Mutations in a minibinder against an IraD/Gp25-like domain-containing protein

Target sequence: MMSRESGRELETEIDQIRQSIQDILTTPIGTRIMRREYGSLLPQLIDSPFNEITLLQLYAATATALLQWEDRITLNSVSINQIGRGSFELEIDCNVVDNNQQQSLSIPLNFGSTL

Starting binder sequence: SRRAALRRSAAAGRRLAEIASANADDDVDETVRFRFEDRGQRVSVEITARQRKADGGRFEFRFRADFENGPDRELDRELQLALLDAIDDLRREN

In silico complex, binder last:
Amino acid sequence: MMSRESGRELETEIDQIRQSIQDILTTPIGTRIMRREYGSLLPQLIDSPFNEITLLQLYAATATALLQWEDRITLNSVSINQIGRGSFELEIDCNVVDNNQQQSLSIPLNFGSTL
Amino acid sequence: SRRAALRRSAAAGRRLAEIASANADDDVDETVRFRFEDRGQRVSVEITARQRKADGGRFEFRFRADFENGPDRELDRELQLALLDAIDDLRREN
């Protein structure tokens, strides 16, 4: 029994969820051959330069994609902080379904407007 | 009923989209609350949208549904999707 490694396995699930969230949000819908609906509208809403997208529409695209594709969480809130043109930091408050623990995940997003 | 609750969640989404569109330069602090009963269980929903210039315009959105008999993930998801679909309808029409 490896208690230290058990703790790392729990952190690994959280890291897997964070990575899955980032992959979902940065994948344009229609780009996966086996799963054409997979992804989010965020890449379509954010182009270079970012000038015409409202934060509410960004929230809706984010939450919708996560509710559809990331089953391991229940979504409580989304906070969006614009770092620069086409660069955002999302703060996702959620409960992990397996252990019902609250988590706050920071998700940096940079799209094709990384200039 | 469940259908009425889903319609109220969608109406909250449309209201939030209208407020955000009309108040681009002002702080937004809007909360929508409602209650309903589903299969003998009381459910309370609170939806919050906040954007404060003091926070550099950071946008915060919170959805909370409190279920009397413990979490109901499927209903929680349905309520959130109804809200989000209503918000997204503005985008699809443009």
């Amino acid at each position: 029994m490896m208690s230290r490694e058990s703790g790392r396995e729990l952190e690994t699930e959280i890291d897997q969820i964070r990575q899955s969230i980032q992959d979902i949000l940065t994948t344009p819908i229609g780009t996966r051959i086996m799963r054409r609906e997979y992804g989010s509208l965020l890449p379509q809403l954010i182009d270079s330069p970012f000038n015409e997208i409202t934060l509410l529409q960004l929230y809706a695209a984010t939450a919708t994609a996560l509710l559809q594709w990331e089953d391991r969480i229940t979504l409580n809130s989304v906070s969006i902080n614009q770092i620069g043109r086409g660069s955002f930091e999302l703060e996702i408050d959620c409960n992990v379904v397996d252990n019902n623990q609250q988590q706050s995940l920071s998700i940096p997003l940079n799209f094709g407007s990384t200039l | 009923s469940r259908r009425a609750a889903l319609r109220r969640s969608a109406a909250a989404g449309r209201r939030l989209a209208e407020i955000a569109s009309a108040n681009a330069d002002d702080d937004v602090d809007e909360t929508v609350r409602f209650r309903f009963e589903d299969r003998g269980q009381r459910v309370s929903v609170e939806i919050t949208a906040r954007q404060r210039k003091a926070d550099g315009g950071r946008f915060e959105f919170r959805f909370r549904a409190d279920f009397e008999n413990g979490p109901d993930r499927e209903l929680d998801r349905e309520l959130q999707l109804a809200l989000l679909d209503a918000i997204d309808d503005l985008r699809r029409e443009n």

All structures and binding effects described here are computed, not measured.

(1) Problem: What happens when the binder's Gln51, in strand 2, changes to Glu? Solution: A large predicted loss. Gln51 only grazes target Leu55, and the mutant cannot be placed reliably on the target. The new negative charge may be unwelcome, but so faint a contact does not explain the result.

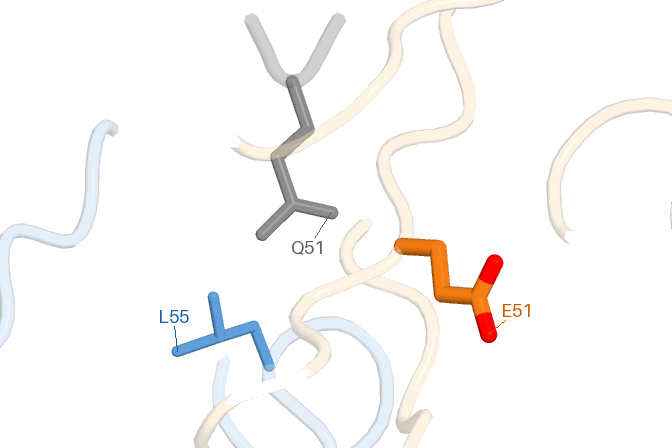
Gln51 to Glu overlaid on the earlier pose near Leu55, with the old side chain gray, the new one orange and target residues blue. Here and below, any dashes link polar atoms that lie close in one sampled model; the description keeps to bonds found in a majority of the models.

(2) Problem: How does Ser21 to Val, in the binder's helix 1, fare? Solution: It brings a predicted gain and is carried forward. Serine has no steady partner, whereas valine rests against target Ile53, and binder Ala24 now meets target Glu52. Pairing two nonpolar side chains probably extends the buried surface.

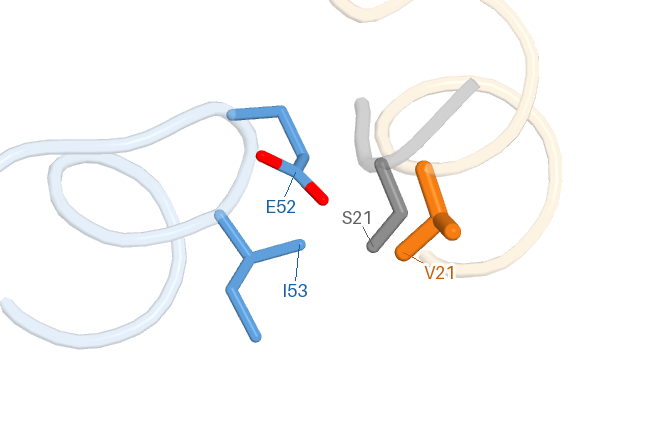
Ser21 to Val, with target Glu52 and Ile53.

(3) Problem: What does Phe59 to Leu do in the binder's strand 3? Solution: The result is a predicted loss. Leucine keeps target Leu55 and Leu56, but this model lacks the contact with target Tyr59 and the backbone hydrogen bond to Ile80. Binder Phe61 gains target Leu56, while binder Leu84 loses target Ala60. In this setting, the smaller side chain may fill the patch less well.

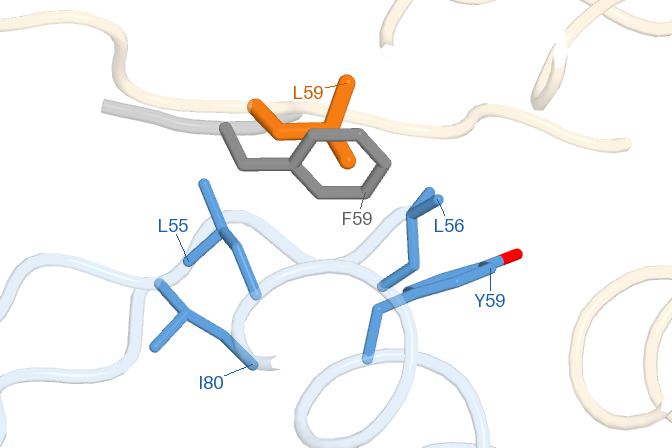
Phe59 to Leu, with target Leu55, Leu56, Tyr59 and Ile80.

(4) Problem: What if the binder combines Ala20 to Leu in helix 1 with Phe61 to Asn and Arg62 to Met in strand 3? Solution: A large loss is predicted, with no dependable placement. The mutations remove Phe61's ring from target Tyr59 and Arg62's salt bridge to target Asp93, while Ala20 only brushes target Leu56. The strand mutations are plausible causes, though neither is tested alone.

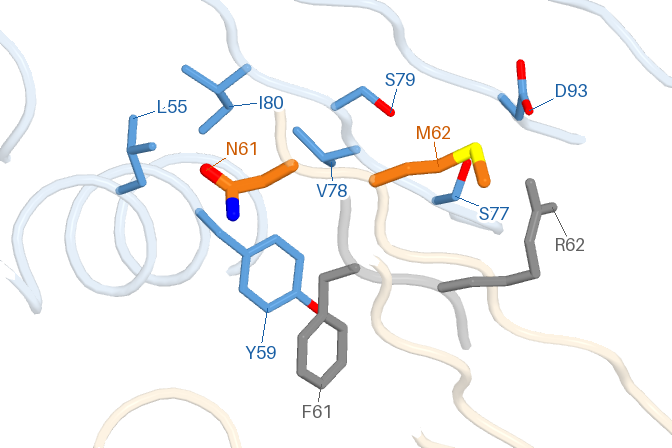
Phe61 to Asn and Arg62 to Met overlaid on the earlier pose, with target residues including Tyr59, Ser77, Val78 and Asp93.

(5) Problem: How does the binder respond to Phe59 to Leu together with Arg91 to Ala in helix 2 and Asn94 to Gln at the chain's end? Solution: This is a predicted gain, and all three are kept. Position 91 trades target Gln57 for Leu56, and position 94, previously unengaged, reaches target Ile53. Leu59 again makes fewer contacts, while binder Phe61 picks up target Leu56. Since Leu59 alone is unfavorable, one or both of its companions probably compensate by covering these nonpolar residues.

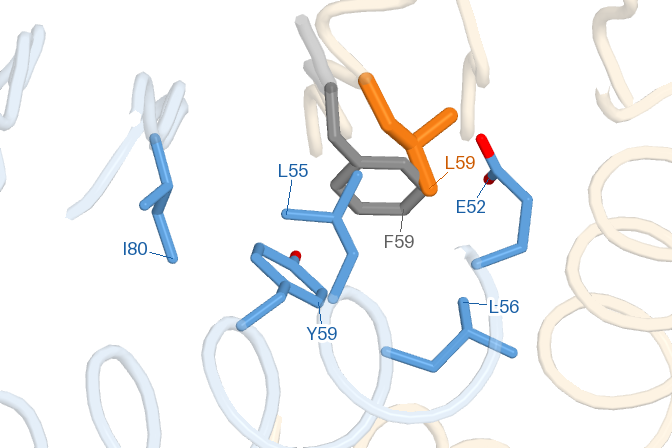
Phe59 to Leu, with target Glu52, Leu55, Leu56, Tyr59 and Ile80.

(6) Problem: What follows from Glu60 to Tyr in the binder's strand 3, plus Leu84 to Lys and Ile87 to Tyr in helix 2? Solution: A large predicted loss, leaving the binder's position uncertain. Beforehand, Glu60 touches target Ser79, Leu84 covers target Tyr59, Ala63 and Thr64, and Ile87 meets target Leu56 and Tyr59. A charge and a bulky ring may fit this largely nonpolar face poorly, but their effects cannot be separated.

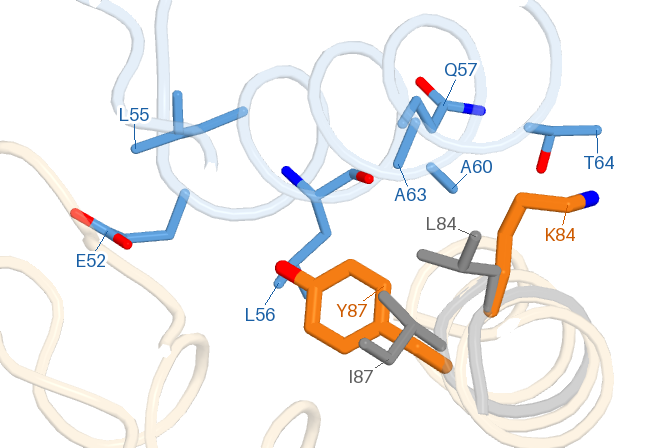
Leu84 to Lys and Ile87 to Tyr overlaid on the earlier pose, with target residues including Leu56, Ala60, Ala63 and Thr64.

(7) Problem: What does the binder's Leu84 to Ala do alone? Solution: It yields a predicted gain and becomes the best design so far. Alanine only skims the surface that leucine covers, but binder Arg77 now lies against target Leu67, and binder Asp88 against target Ala60. A small, uncharged residue may let helix 2 settle more comfortably.

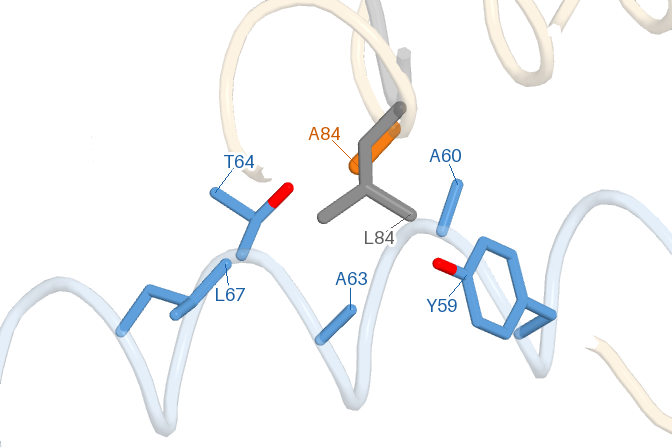
Leu84 to Ala, with target Tyr59, Ala60, Ala63, Thr64 and Leu67.

(8) Problem: How do Arg3 to Glu and Ala20 to Met in the binder's helix 1 fare with Gln80 to Phe in helix 2? Solution: Together they give a predicted loss. Position 3 has no steady contact either way, and Met20 only brushes the target. Phe80 touches target Leu67 and Leu75 but cannot make glutamine's hydrogen bond to the Leu75 backbone, a possible cause that this mutant does not isolate.

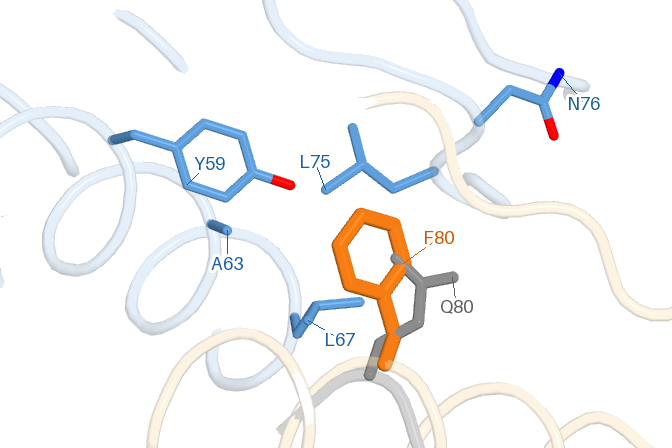
Gln80 to Phe, with target Tyr59, Ala63, Leu67, Leu75 and Asn76.

(9) Problem: What about Ala24 to Arg in a binder loop, with Arg77 to Glu and Asp88 to Ala in helix 2? Solution: The predicted loss is large, and no trustworthy complex emerges. In the best design so far, Ala24 meets target Glu52, Arg77 hydrogen-bonds to the backbone of target Leu67, and Asp88 touches target Ala60. Glutamate cannot donate that bond, although any of the three mutations could contribute.

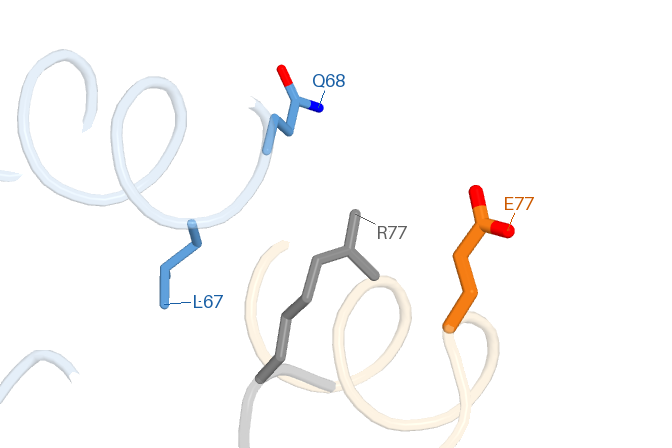
Arg77 to Glu overlaid on the earlier pose, with target Leu67 and Gln68.

(10) Problem: What is the effect of Arg92 to Phe in the binder's helix 2? Solution: Predicted binding is essentially unchanged, so Arg92 stays. Neither side chain holds a steady contact with the target, which presumably leaves the ring little to contribute.

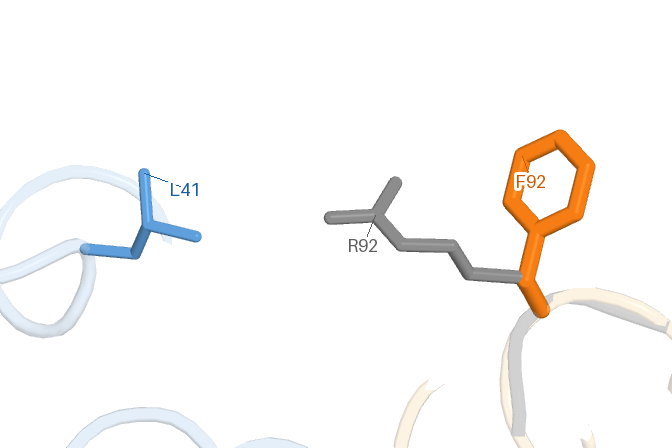
Arg92 to Phe, with target Leu41.

(11) Problem: How does Ile87 to Phe fare in the same helix? Solution: A loss is predicted. Both residues contact target Leu56 and Tyr59, but their neighbors rearrange. Although some new contacts form, binder Leu59 and Ala91 lose target Leu56, and binder Asp88 loses target Ala60. The ring may be too bulky for the surrounding fit.

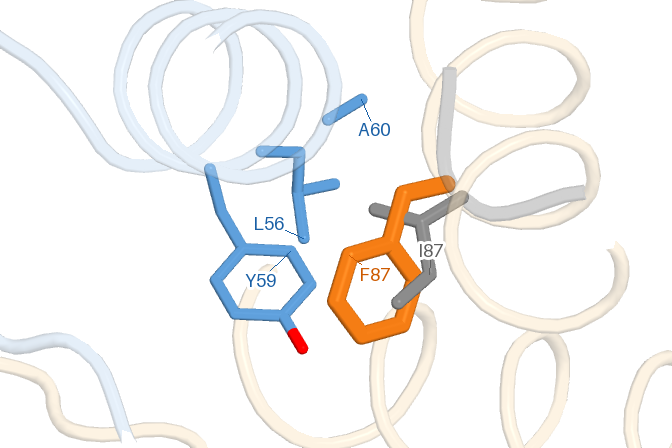
Ile87 to Phe, with target Leu56, Tyr59 and Ala60.

(12) Problem: What does Leu90 to Trp do in the binder's helix 2? Solution: The prediction stays about level, and Leu90 is retained. Tryptophan leans on target Leu56, which leucine hardly reaches, so a fuller contact need not mean a better design.

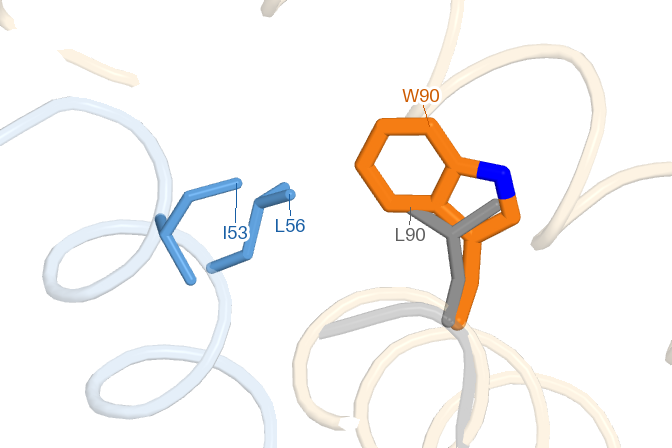
Leu90 to Trp, with target Ile53 and Leu56.

(13) Problem: What happens with Ala20 to Lys in the binder's helix 1? Solution: Neither gain nor loss is predicted, and Ala20 stays. Alanine only grazes target Glu52, while lysine lies along both Glu52 and Leu56. Binder Glu60 gains a hydrogen bond to target Ser77, but binder Leu59 loses target Leu56, so the changes may cancel.

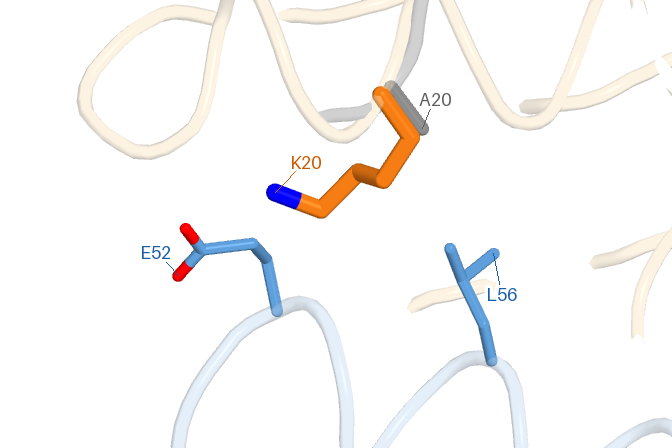
Ala20 to Lys, with target Glu52 and Leu56.

(14) Problem: What if Asp55 to Leu in a binder loop joins Arg58 to Lys and Phe63 to Thr in strand 3? Solution: The mutant is predicted to be neutral and is set aside. Leu55 just reaches target Gln82, and Lys58 still touches target Asn81 without arginine's hydrogen bond. Thr63 preserves the backbone hydrogen bond to target Asn76, which does not directly involve the side chain.

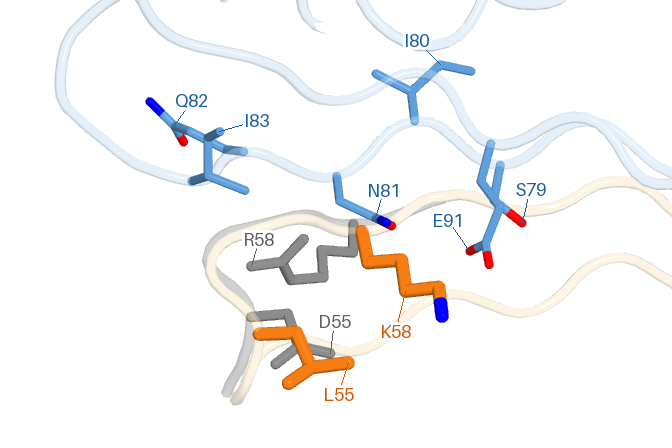
Arg58 to Lys and Asp55 to Leu, with target residues including Asn81, Gln82 and Glu91.

(15) Problem: How does the binder's strand 3 take Leu59 to Met? Solution: Little changes in predicted binding, and Leu59 remains. Methionine, similarly sized and nonpolar, keeps target Leu55, Leu56 and the backbone bond to Ile80. Its added contact with target Glu52 brings no evident benefit.

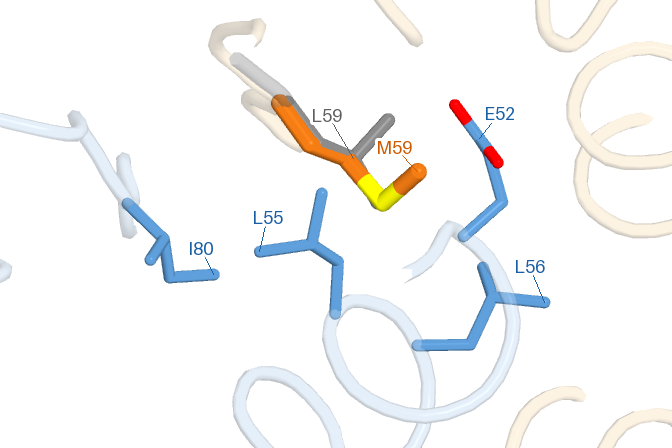
Leu59 to Met, with target Glu52, Leu55, Leu56 and Ile80.

(16) Problem: What does Gln51 to Ser do in the binder's strand 2? Solution: It is roughly a predicted tie, so Gln51 stays. A faint contact with target Glu52 disappears, binder Arg58 shifts to form a salt bridge with that glutamate, and binder Gly56 gains a backbone bond to target Gln82. Since serine is tolerated, the earlier result with Glu51 may reflect repulsion from target Glu52.

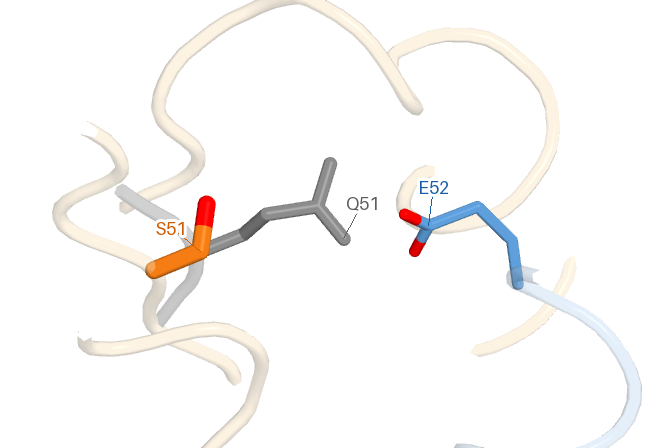
Gln51 to Ser, with target Glu52.

(17) Problem: What comes of Leu90 to Ile in the binder's helix 2? Solution: No appreciable change is predicted, and the mutation is not kept. The light touch on target Leu56 vanishes, while binder Ala91 gains target Gln57. As with tryptophan, position 90 seems to matter little.

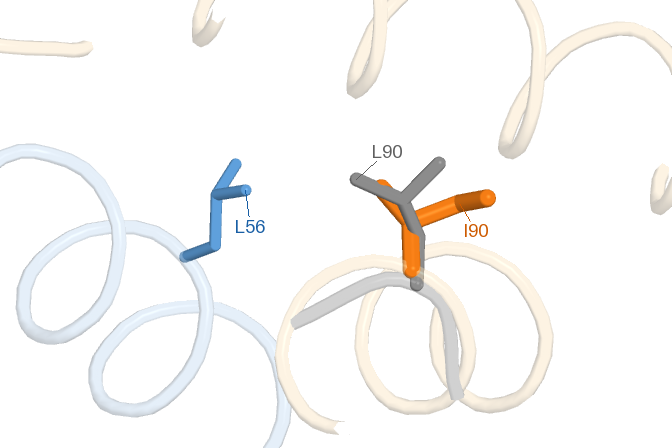
Leu90 to Ile, with target Leu56.

(18) Problem: How does the binder's Ala20 to Leu fare alone? Solution: Predicted binding holds about steady, and Ala20 stays. Leucine sits more fully against target Glu52, but binder Val21 loses target Ile53 and binder Leu59 loses target Leu56. This tolerance suggests that the strand mutations drive the predicted loss in mutant 4.

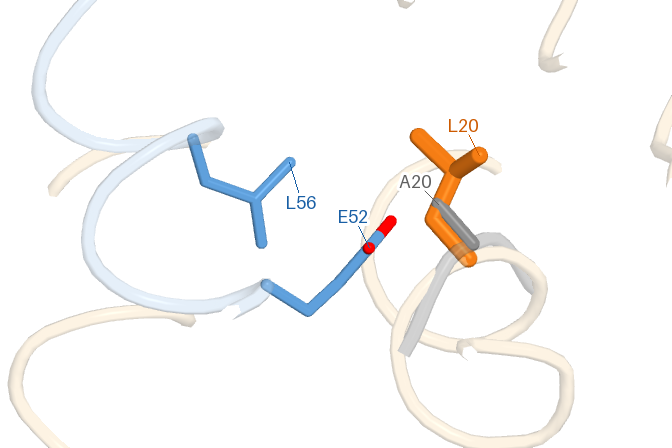
Ala20 to Leu, with target Glu52 and Leu56.

The best design overall is mutant 7, carrying Ser21 to Val, Phe59 to Leu, Leu84 to Ala, Arg91 to Ala and Asn94 to Gln. It shows a large predicted gain over the start, and its interface is modelled with confidence.

Final binder sequence: SRRAALRRSAAAGRRLAEIAVANADDDVDETVRFRFEDRGQRVSVEITARQRKADGGRLEFRFRADFENGPDRELDRELQLALADAIDDLAREQ

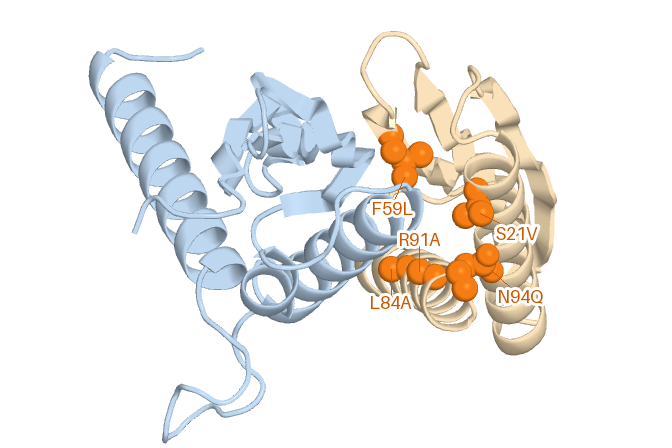
The final complex, with the target pale blue, the binder pale orange and side chains that differ from the start as orange spheres.

The predictions favor a binder that pairs with the target's strand and covers its neighboring helix. Binder positions 59, 61 and 63 make backbone hydrogen bonds to target Ile80, Val78 and Asn76, with nonpolar side chains at 59 and 61 facing target Leu55, Leu56 and Tyr59. Along the target helix, modest nonpolar binder residues are favored: Val21, Ala84 and Ile87, plus Ala91 in company with Gln94. Binder Arg62 supplies a salt bridge, and Arg77 and Gln80 hydrogen-bond to the target backbone, though these three are only changed in combinations.

The predictions argue against glutamate at binder position 51 and an aromatic ring at 87 and, less certainly, against lysine at 84 or a polar residue at 61. Extra bulk at 20, 90 or 92 offers no predicted gain.